Reading a nanobody interface on a bacterial winged helix regulator

The surface this nanobody covers takes in loops near the target's amino terminus, a helical stretch, a strand tyrosine and the lysine that ends the chain. It mixes exposed tryptophans and aliphatic side chains with serines and basic residues. The target is a bacterial winged helix-turn-helix transcriptional regulator, possibly just one domain of it. All structures and outcomes here are predictions of a model, and none has been tested by experiment.

Target sequence: MDINTKNKWGDKWGDKILSKSQIKVLAEIRNNPNITISQLAVVCNLGRTTIDRSISKLKEMGYIKRVGANKNGYWEIIK

Starting nanobody: QVQLQESGGGLVQAGGSLRLSCAASGRTDDLNIMGWFRQAPGKEREFVTAIDKFGIPINYADSVKGRFTISRDNAKNTAYLQMNSLKPEDTAVYYCAGITALSDGGGRPSVYWGQGTQVTVSS

Predicted complex (target, then binder):
């Protein structure tokens, strides 16, 4: 497949491609919707900034949303 | 470092069904999105459908909505395309594609292709 064919089709899934960190974070949230940011940092072995950016992107892409207050809320899995 | 192998193509009557499989091997932990494309004779390859790592379909081409269903079995590293209510215009070589996750430092994902499987739908 030539490079022009690859570039032509990037629009079909370009904004749907997750990074390795985003995949780890989403997988852990799906496994435990009550997981906290601190727990995510530990189980994913990622820094807090990477966790925050991953969550922001996952919300933007419509995979998750926060339900309730930060201290007593949980993650709703949208897709 | 990822190999994709399609199977399940063949000749089928219009109105019939086929199920295509795409088995991935090699460094499959890096695969994020798997998808199906097709190419009819004399035409450009076109997108059919794709599915994310969590088994959620991303998109379907308008021409196949309601008739085709993509699914994925991560334990087997295999994506499936269930094709129902087949029409002669579905005749094409069907290609599996796989897209890796982005590195955390950015850059372009890798795209892997299978060799294709022929689907022929007779009137």
């Amino acid at each position: 497949m030539d490079i022009n064919t690859k570039n032509k089709w990037g629009d079909k899934w370009g904004d749907k491609i997750l990074s390795k960190s985003q995949i780890k974070v989403l997988a852990e949230i799906r496994n435990n919707p009550n997981i906290t940011i601190s727990q995510l940092a530990v189980v994913c072995n990622l820094g807090r900034t990477t966790i925050d950016r991953s969550i922001s992107k996952l919300k933007e892409m419509g995979y998750i949303k926060r339900v309730g207050a930060n201290k007593n809320g949980y993650w709703e899995i949208i897709k | 470092q990822v190999q994709l192998q399609e199977s399940g193509g063949g000749l089928v009557q219009a109105g019939g069904s086929l199920r295509l499989s795409c088995a991935a091997s090699g460094r499959t932990d890096d695969l994020n999105i798997m998808g199906w494309f097709r190419q009819a004779p004399g035409k450009e390859r076109e997108f059919v459908t794709a599915i994310d790592k969590f088994g959620i379909p991303i998109n379907y081409a308008d021409s196949v909505k309601g008739r085709f269903t993509i699914s994925r079995d991560n334990a087997k590293n295999t994506a499936y395309l269930q094709m129902n209510s087949l029409k002669p215009e579905d005749t094409a070589v069907y290609y599996c594609a796989g897209i890796t996750a982005l590195s955390d430092g950015g850059g372009r994902p890798s795209v892997y292709w299978g060799q294709g499987t022929q689907v022929t739908v007779s009137s």

Numbering runs sequentially along each chain, not by an antibody scheme. Each mutant is made from, and compared with, the best design so far, which we call the template.

We begin in CDR3, with aspartate in place of Ala101 and threonine in place of Leu102. By the model, this mutant is less likely to bind. In the template, Ala101 rests against target Lys20, while Leu102 packs on target Ile17 and Ser19 and makes backbone hydrogen bonds with Leu18 and Lys20. The mutant has no reliable pose. More polar side chains may disturb this close pairing of backbones, but we cannot tell which change matters. Neither is kept.

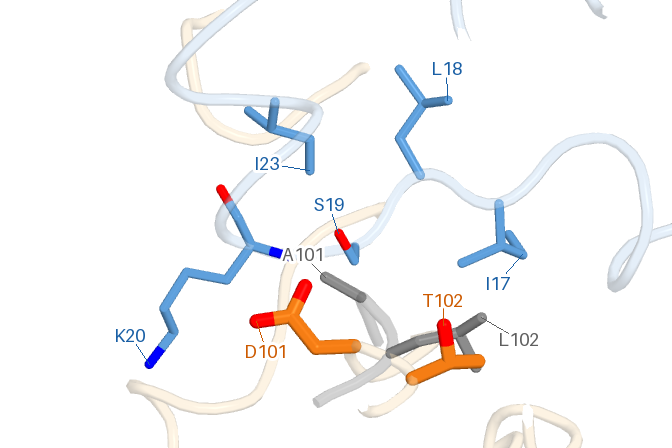
Aspartate in place of Ala101 and threonine in place of Leu102 near target Ile17, Leu18, Ser19 and Lys20, with old side chains gray, new ones orange and target residues blue. Each close-up shows one of several predicted models, with close polar atoms joined by dashes; the text follows the consensus of the predictions, so the two can differ.

Next come threonine in place of Asn32, in CDR1, and methionine in place of Asp104, in CDR3. The model rates binding less likely, so the template stays. Asn32 hydrogen bonds to the backbone of target Leu18 and touches Ile23; Asp104 hydrogen bonds to target Ser19 and Ser21. Threonine has a shorter reach than asparagine, and methionine is a poor partner for hydroxyls. Either could explain why the model cannot place this mutant with confidence.

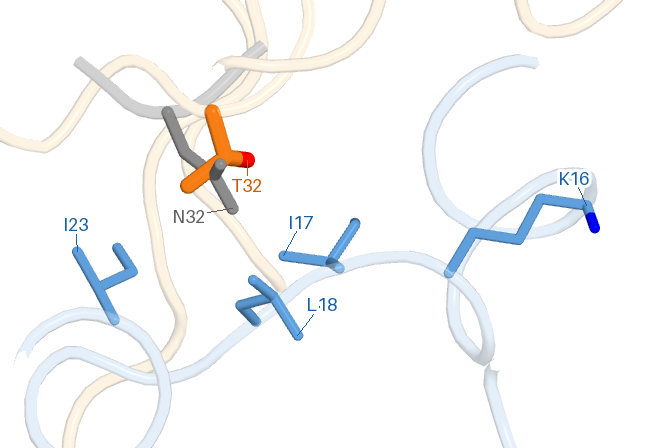
Threonine in place of Asn32, with target Lys16, Ile17, Leu18 and Ile23.

With threonine in place of Arg108 and aspartate in place of Val111, both in CDR3, the predicted chance of binding is about the same. The hydrogen bond from Arg108 to target Asn7 goes, and threonine only grazes target Asp2. Val111 has no lasting contact, and aspartate just brushes target Trp9. Meanwhile binder Asn59 and Ala97 gain packing on target Trp13 and Trp9, respectively. Losses and gains may cancel, and the changes are not adopted.

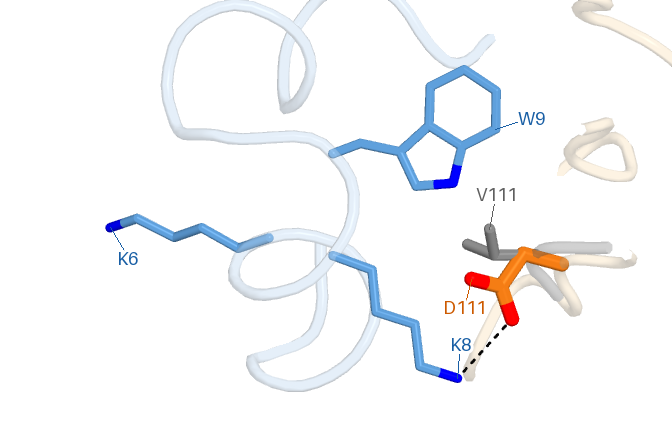
Aspartate in place of Val111, with target Lys6, Lys8 and Trp9.

Asparagine in place of Pro57, in CDR2, makes the nanobody more likely to bind, by the model. Proline has no stable contact, whereas asparagine packs on target Trp13 and Lys16 and hydrogen bonds to Tyr63. Binder Leu102 also gains packing on target Leu18, although the hydrogen bonds from binder Asp52 to target Tyr63 and binder Asn32 to target Leu18 disappear. A polar amide and a freer backbone plausibly let the loop settle against the surface. This mutant becomes the template.

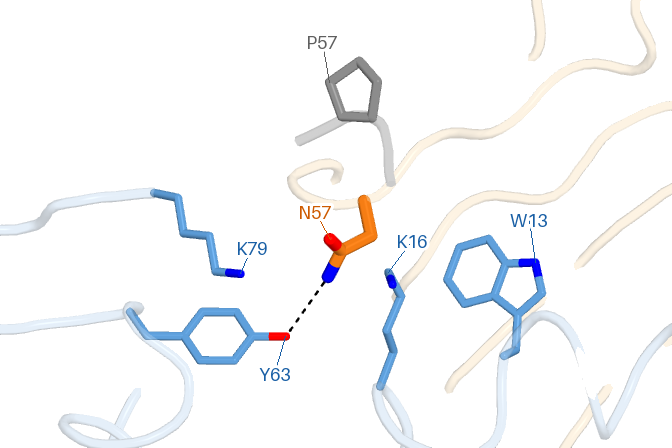
Asparagine in place of Pro57, with target Trp13, Lys16, Tyr63 and Lys79.

Now take valine in place of Ile99, in CDR3. Binding becomes less likely in the model, and isoleucine stays. Both side chains pack on target Trp9, but in the mutant binder Asn57 loses touch with target Lys16. Valine is one carbon smaller and may fill the space beside the indole less well, though the contacts alone do not settle this.

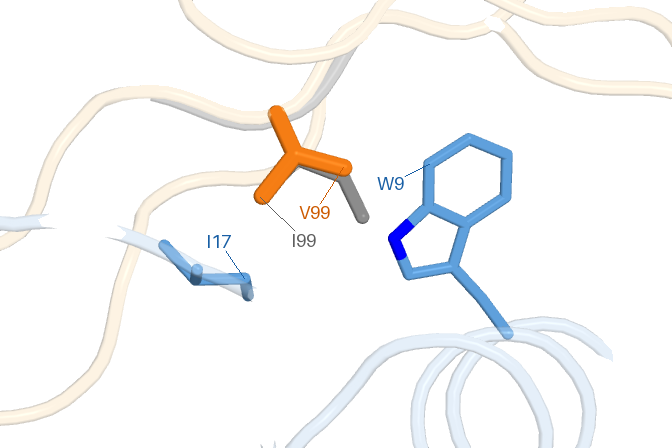
Valine in place of Ile99, with target Trp9 and Ile17.

Glutamine in place of Asp52 and valine in place of Ile56, both in CDR2, give a mutant that the model finds far less likely to bind. In the template, Asp52 only skims target Trp13 and Tyr63, while Ile56 packs on target Arg30, Tyr63 and Lys79. No dependable pose remains. The pair removes a negative charge near a basic surface and trims a hydrophobic contact, and this mutant cannot separate the two effects. It is set aside.

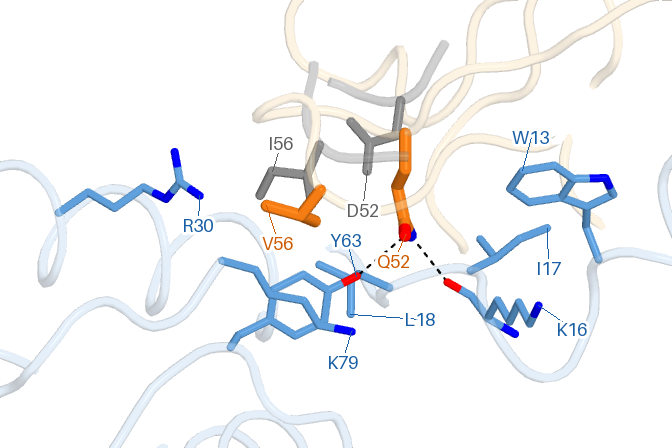
Glutamine in place of Asp52 and valine in place of Ile56, with target Trp13, Lys16, Arg30, Tyr63 and Lys79.

Consider threonine in place of Phe54, in CDR2, with glutamate in place of Ala97, in CDR3. The modelled likelihood of binding falls sharply, and the template is unchanged. Phe54 lies across target Ile23, Leu26, Ala27 and Arg30, a largely nonpolar helical patch too broad for threonine to cover. Ala97 sits at the edge of target Trp9, where a longer, charged side chain may fit poorly. Either change could account for the lack of a convincing pose.

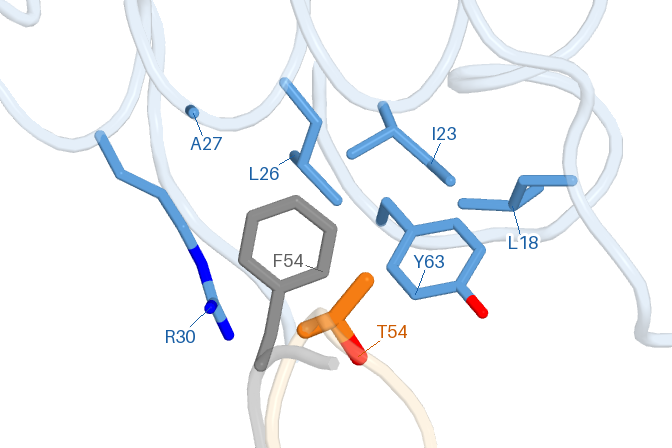
Threonine in place of Phe54, with target Ile23, Leu26, Ala27 and Arg30.

The next mutant has serine in place of Gly35, in CDR1, and leucine in place of Val111. It is less likely to bind, by the model, and is dropped. Glycine makes only glancing contact with target Trp9, and valine with target Lys6. Serine now packs on that tryptophan and leucine on target Met1 and Lys6, but binder Leu102 loses target Leu18. Added bulk may nudge the nanobody out of position: new contacts need not mean a better fit.

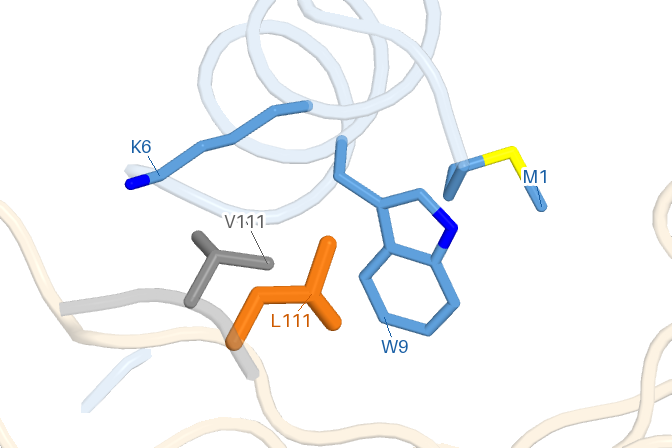
Leucine in place of Val111, with target Met1, Lys6 and Trp9.

With tyrosine in place of Lys53, in CDR2, the model judges binding more likely. Lysine hardly reaches target Ile23, while the tyrosine packs against it. Binder Asn32 recovers its hydrogen bond to the backbone of target Leu18, and binder Phe54 gains packing on the same leucine. An aromatic ring probably suits this nonpolar spot better than a positive charge does, especially on a lysine-rich target. Tyr53 joins the template.

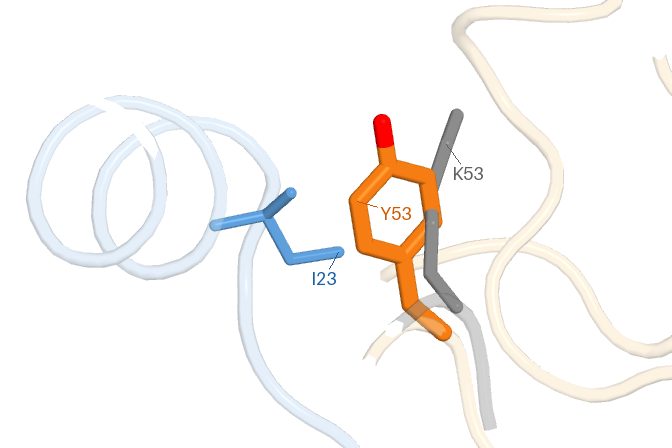
Tyrosine in place of Lys53, with target Ile23.

Tryptophan in place of Ile56 leaves the nanobody less likely to bind, according to the model. Isoleucine packs on target Tyr63 and Lys79. Tryptophan keeps Tyr63, gives up Lys79 and spreads to target Leu26, Arg30 and Ile77, while binder Phe54 loses target Leu18. The large ring may crowd the patch that Phe54 occupies. The template keeps isoleucine.

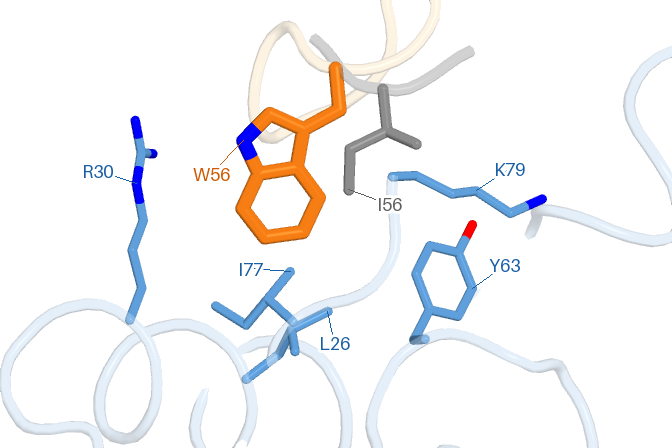
Tryptophan in place of Ile56, with target Leu26, Arg30, Tyr63, Ile77 and Lys79.

Back in CDR3, we have proline in place of Ser103 and glutamate in place of Val111. This mutant is predicted to be more likely to bind and becomes the template. Valine packs only on target Met1; glutamate keeps that contact, forms a salt bridge with target Lys8, and both packs on and hydrogen bonds to Trp9. Serine grazes target Ser19, and proline makes no lasting contact, though it may stiffen the loop. Binder Asp52 gains packing on target Trp13 and binder Asp104 on target Ser21, while binder Pro109 leaves target Ile17. Glutamate seems to combine the charge and reach that aspartate and leucine each offer only in part, but proline may share the credit.

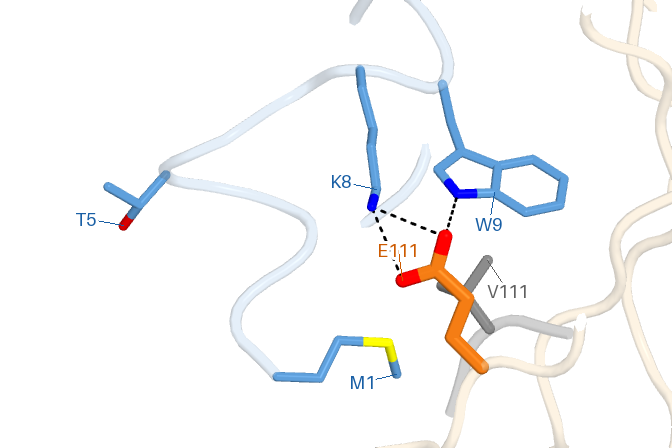
Glutamate in place of Val111, with target Met1, Thr5, Lys8 and Trp9.

Serine in place of Phe54, together with tyrosine in place of Gly98 in CDR3, makes binding much less likely by the model. The pose shifts: serine sits by target Tyr63 and Lys79, away from the helical patch the phenylalanine covers. Binder Tyr53 reaches target Leu26, but binder Ile56 loses target Tyr63 and binder Leu102 loses target Leu18. Tyr98, like glycine, merely brushes target Trp9. Losing the Phe54 ring is a plausible cause, although the bulk at 98 could contribute. Both changes are discarded.

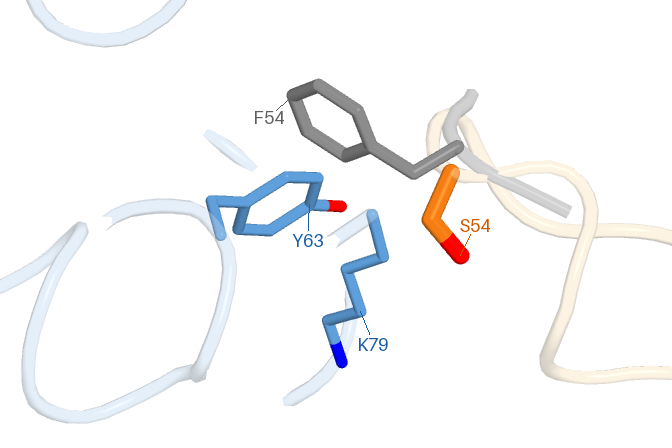
Serine in place of Phe54, with the old binder laid onto the new pose and target Tyr63 and Lys79 drawn.

Then come isoleucine in place of Asp52 and methionine in place of Phe54. For the model this mutant is far less likely to bind, and the template stands. Asp52 packs on target Trp13 and Phe54 on the helical patch, but the mutant yields no trustworthy pose. Methionine is hydrophobic yet lacks a flat, rigid face, and isoleucine removes a charge that may help shape CDR2. Again, neither effect is isolated.

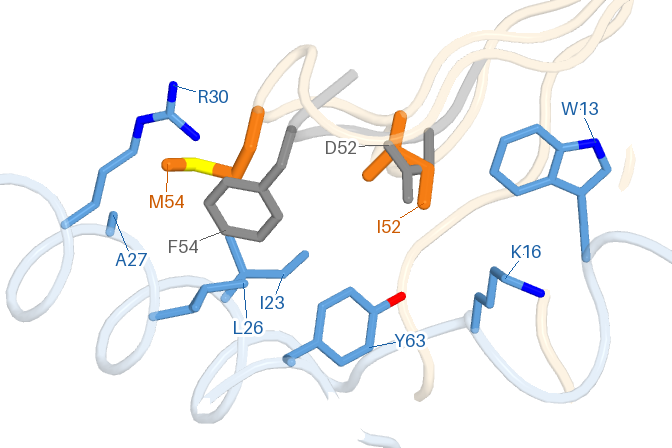
Isoleucine in place of Asp52 and methionine in place of Phe54, with target Trp13, Ile23, Leu26, Ala27 and Arg30.

Serine in place of Arg27, in CDR1, leaves the modelled chance of binding essentially unchanged. Arginine sits close to the like charge of target Lys20, and serine stays clear of the target. Binder Phe47 and Asn59 pick up packing on target Gly10 and Asp11, respectively. Relieving this repulsion apparently counts for little, and the change is not carried forward.

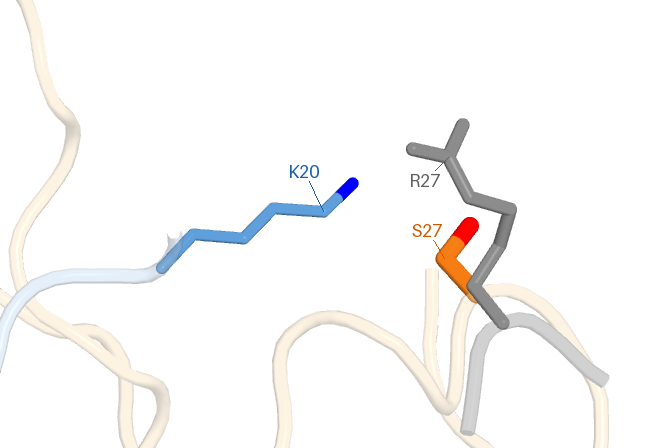
Serine in place of Arg27, with target Lys20.

Isoleucine in place of Asn32 gives a nanobody that is much less likely to bind, by the model. It packs on target Leu18 and Ile23, but its side chain cannot make asparagine's hydrogen bond to the Leu18 backbone. Farther away, binder Arg45 gains target Met1, while binder Phe47 loses target Trp9, binder Asp52 loses target Trp13, and binder Glu111 loses its salt bridge to target Lys8. A polar side chain here seems to help align the whole interface, so asparagine stays.

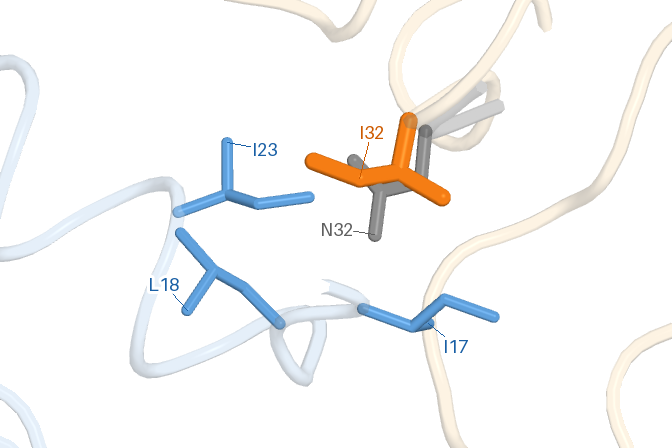
Isoleucine in place of Asn32, with target Ile17, Leu18 and Ile23.

With lysine in place of Arg27 and valine in place of Ile56, the model finds binding more likely, and both changes are kept. Lys27 has no regular contact, so the close approach to target Lys20 is gone. Val56 packs on target Tyr63 and Lys79 just as isoleucine does. Binder Phe47 gains target Gly10 and binder Asn59 hydrogen bonds to that glycine's backbone, while binder Asp52 loses target Trp13. Serine at 27 also relieves the repulsion, without benefit, so the contacts do not clearly explain the gain. Since valine at 56 is tolerated here, glutamine at 52 becomes the likelier cause of that earlier pair's poor result.

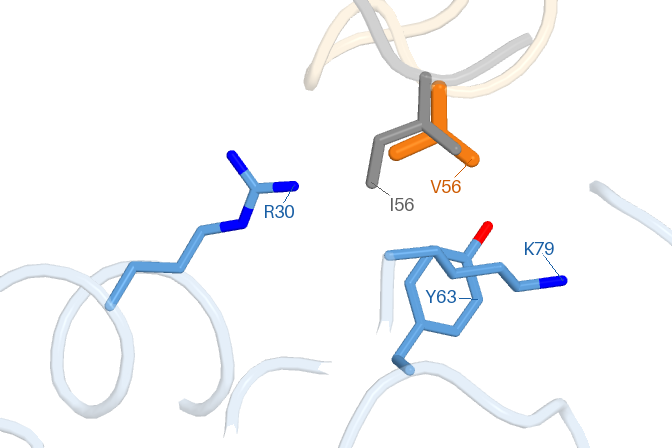
Valine in place of Ile56, with target Arg30, Tyr63 and Lys79.

This mutant is the best design overall. It carries Lys27, Tyr53, Val56, Asn57, Pro103 and Glu111, has a confidently predicted interface, and is far more likely to bind than the starting nanobody, by the model.

Final nanobody: QVQLQESGGGLVQAGGSLRLSCAASGKTDDLNIMGWFRQAPGKEREFVTAIDYFGVNINYADSVKGRFTISRDNAKNTAYLQMNSLKPEDTAVYYCAGITALPDGGGRPSEYWGQGTQVTVSS

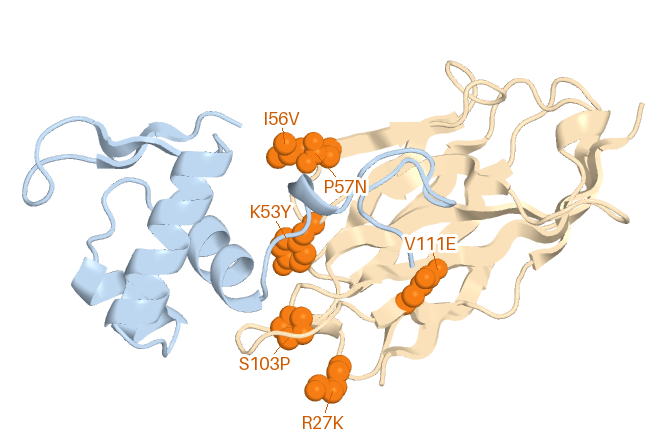
The whole final complex, with the target pale blue, the binder pale orange and the side chains that differ from the start as orange spheres.

What does this target want? On its helical patch, the predictions favor aromatic rings: binder Phe54 across target Ile23, Leu26, Ala27 and Arg30, and binder Tyr53 on Ile23. Beside target Tyr63 and Lys79 they favor a modest aliphatic residue at binder position 56, with asparagine at 57 against target Trp13 and Lys16. Target Trp9 is covered by nonpolar side chains, including binder Ile33, Phe37, Phe47 and Ile99.

Along target residues 18 to 21, the favored design has hydrogen bonds from binder Asn32, Asp104 and the backbone of Leu102. Acidic side chains meet the lysines, with binder Asp29 and Asp30 at target Lys20 and binder Glu111 at target Lys8. Single changes argue against isoleucine at binder position 32, tryptophan at 56 and valine at 99. The predictions also discourage replacing binder Asp52, Phe54, Ala101, Leu102 or Asp104, though that evidence comes only from paired changes.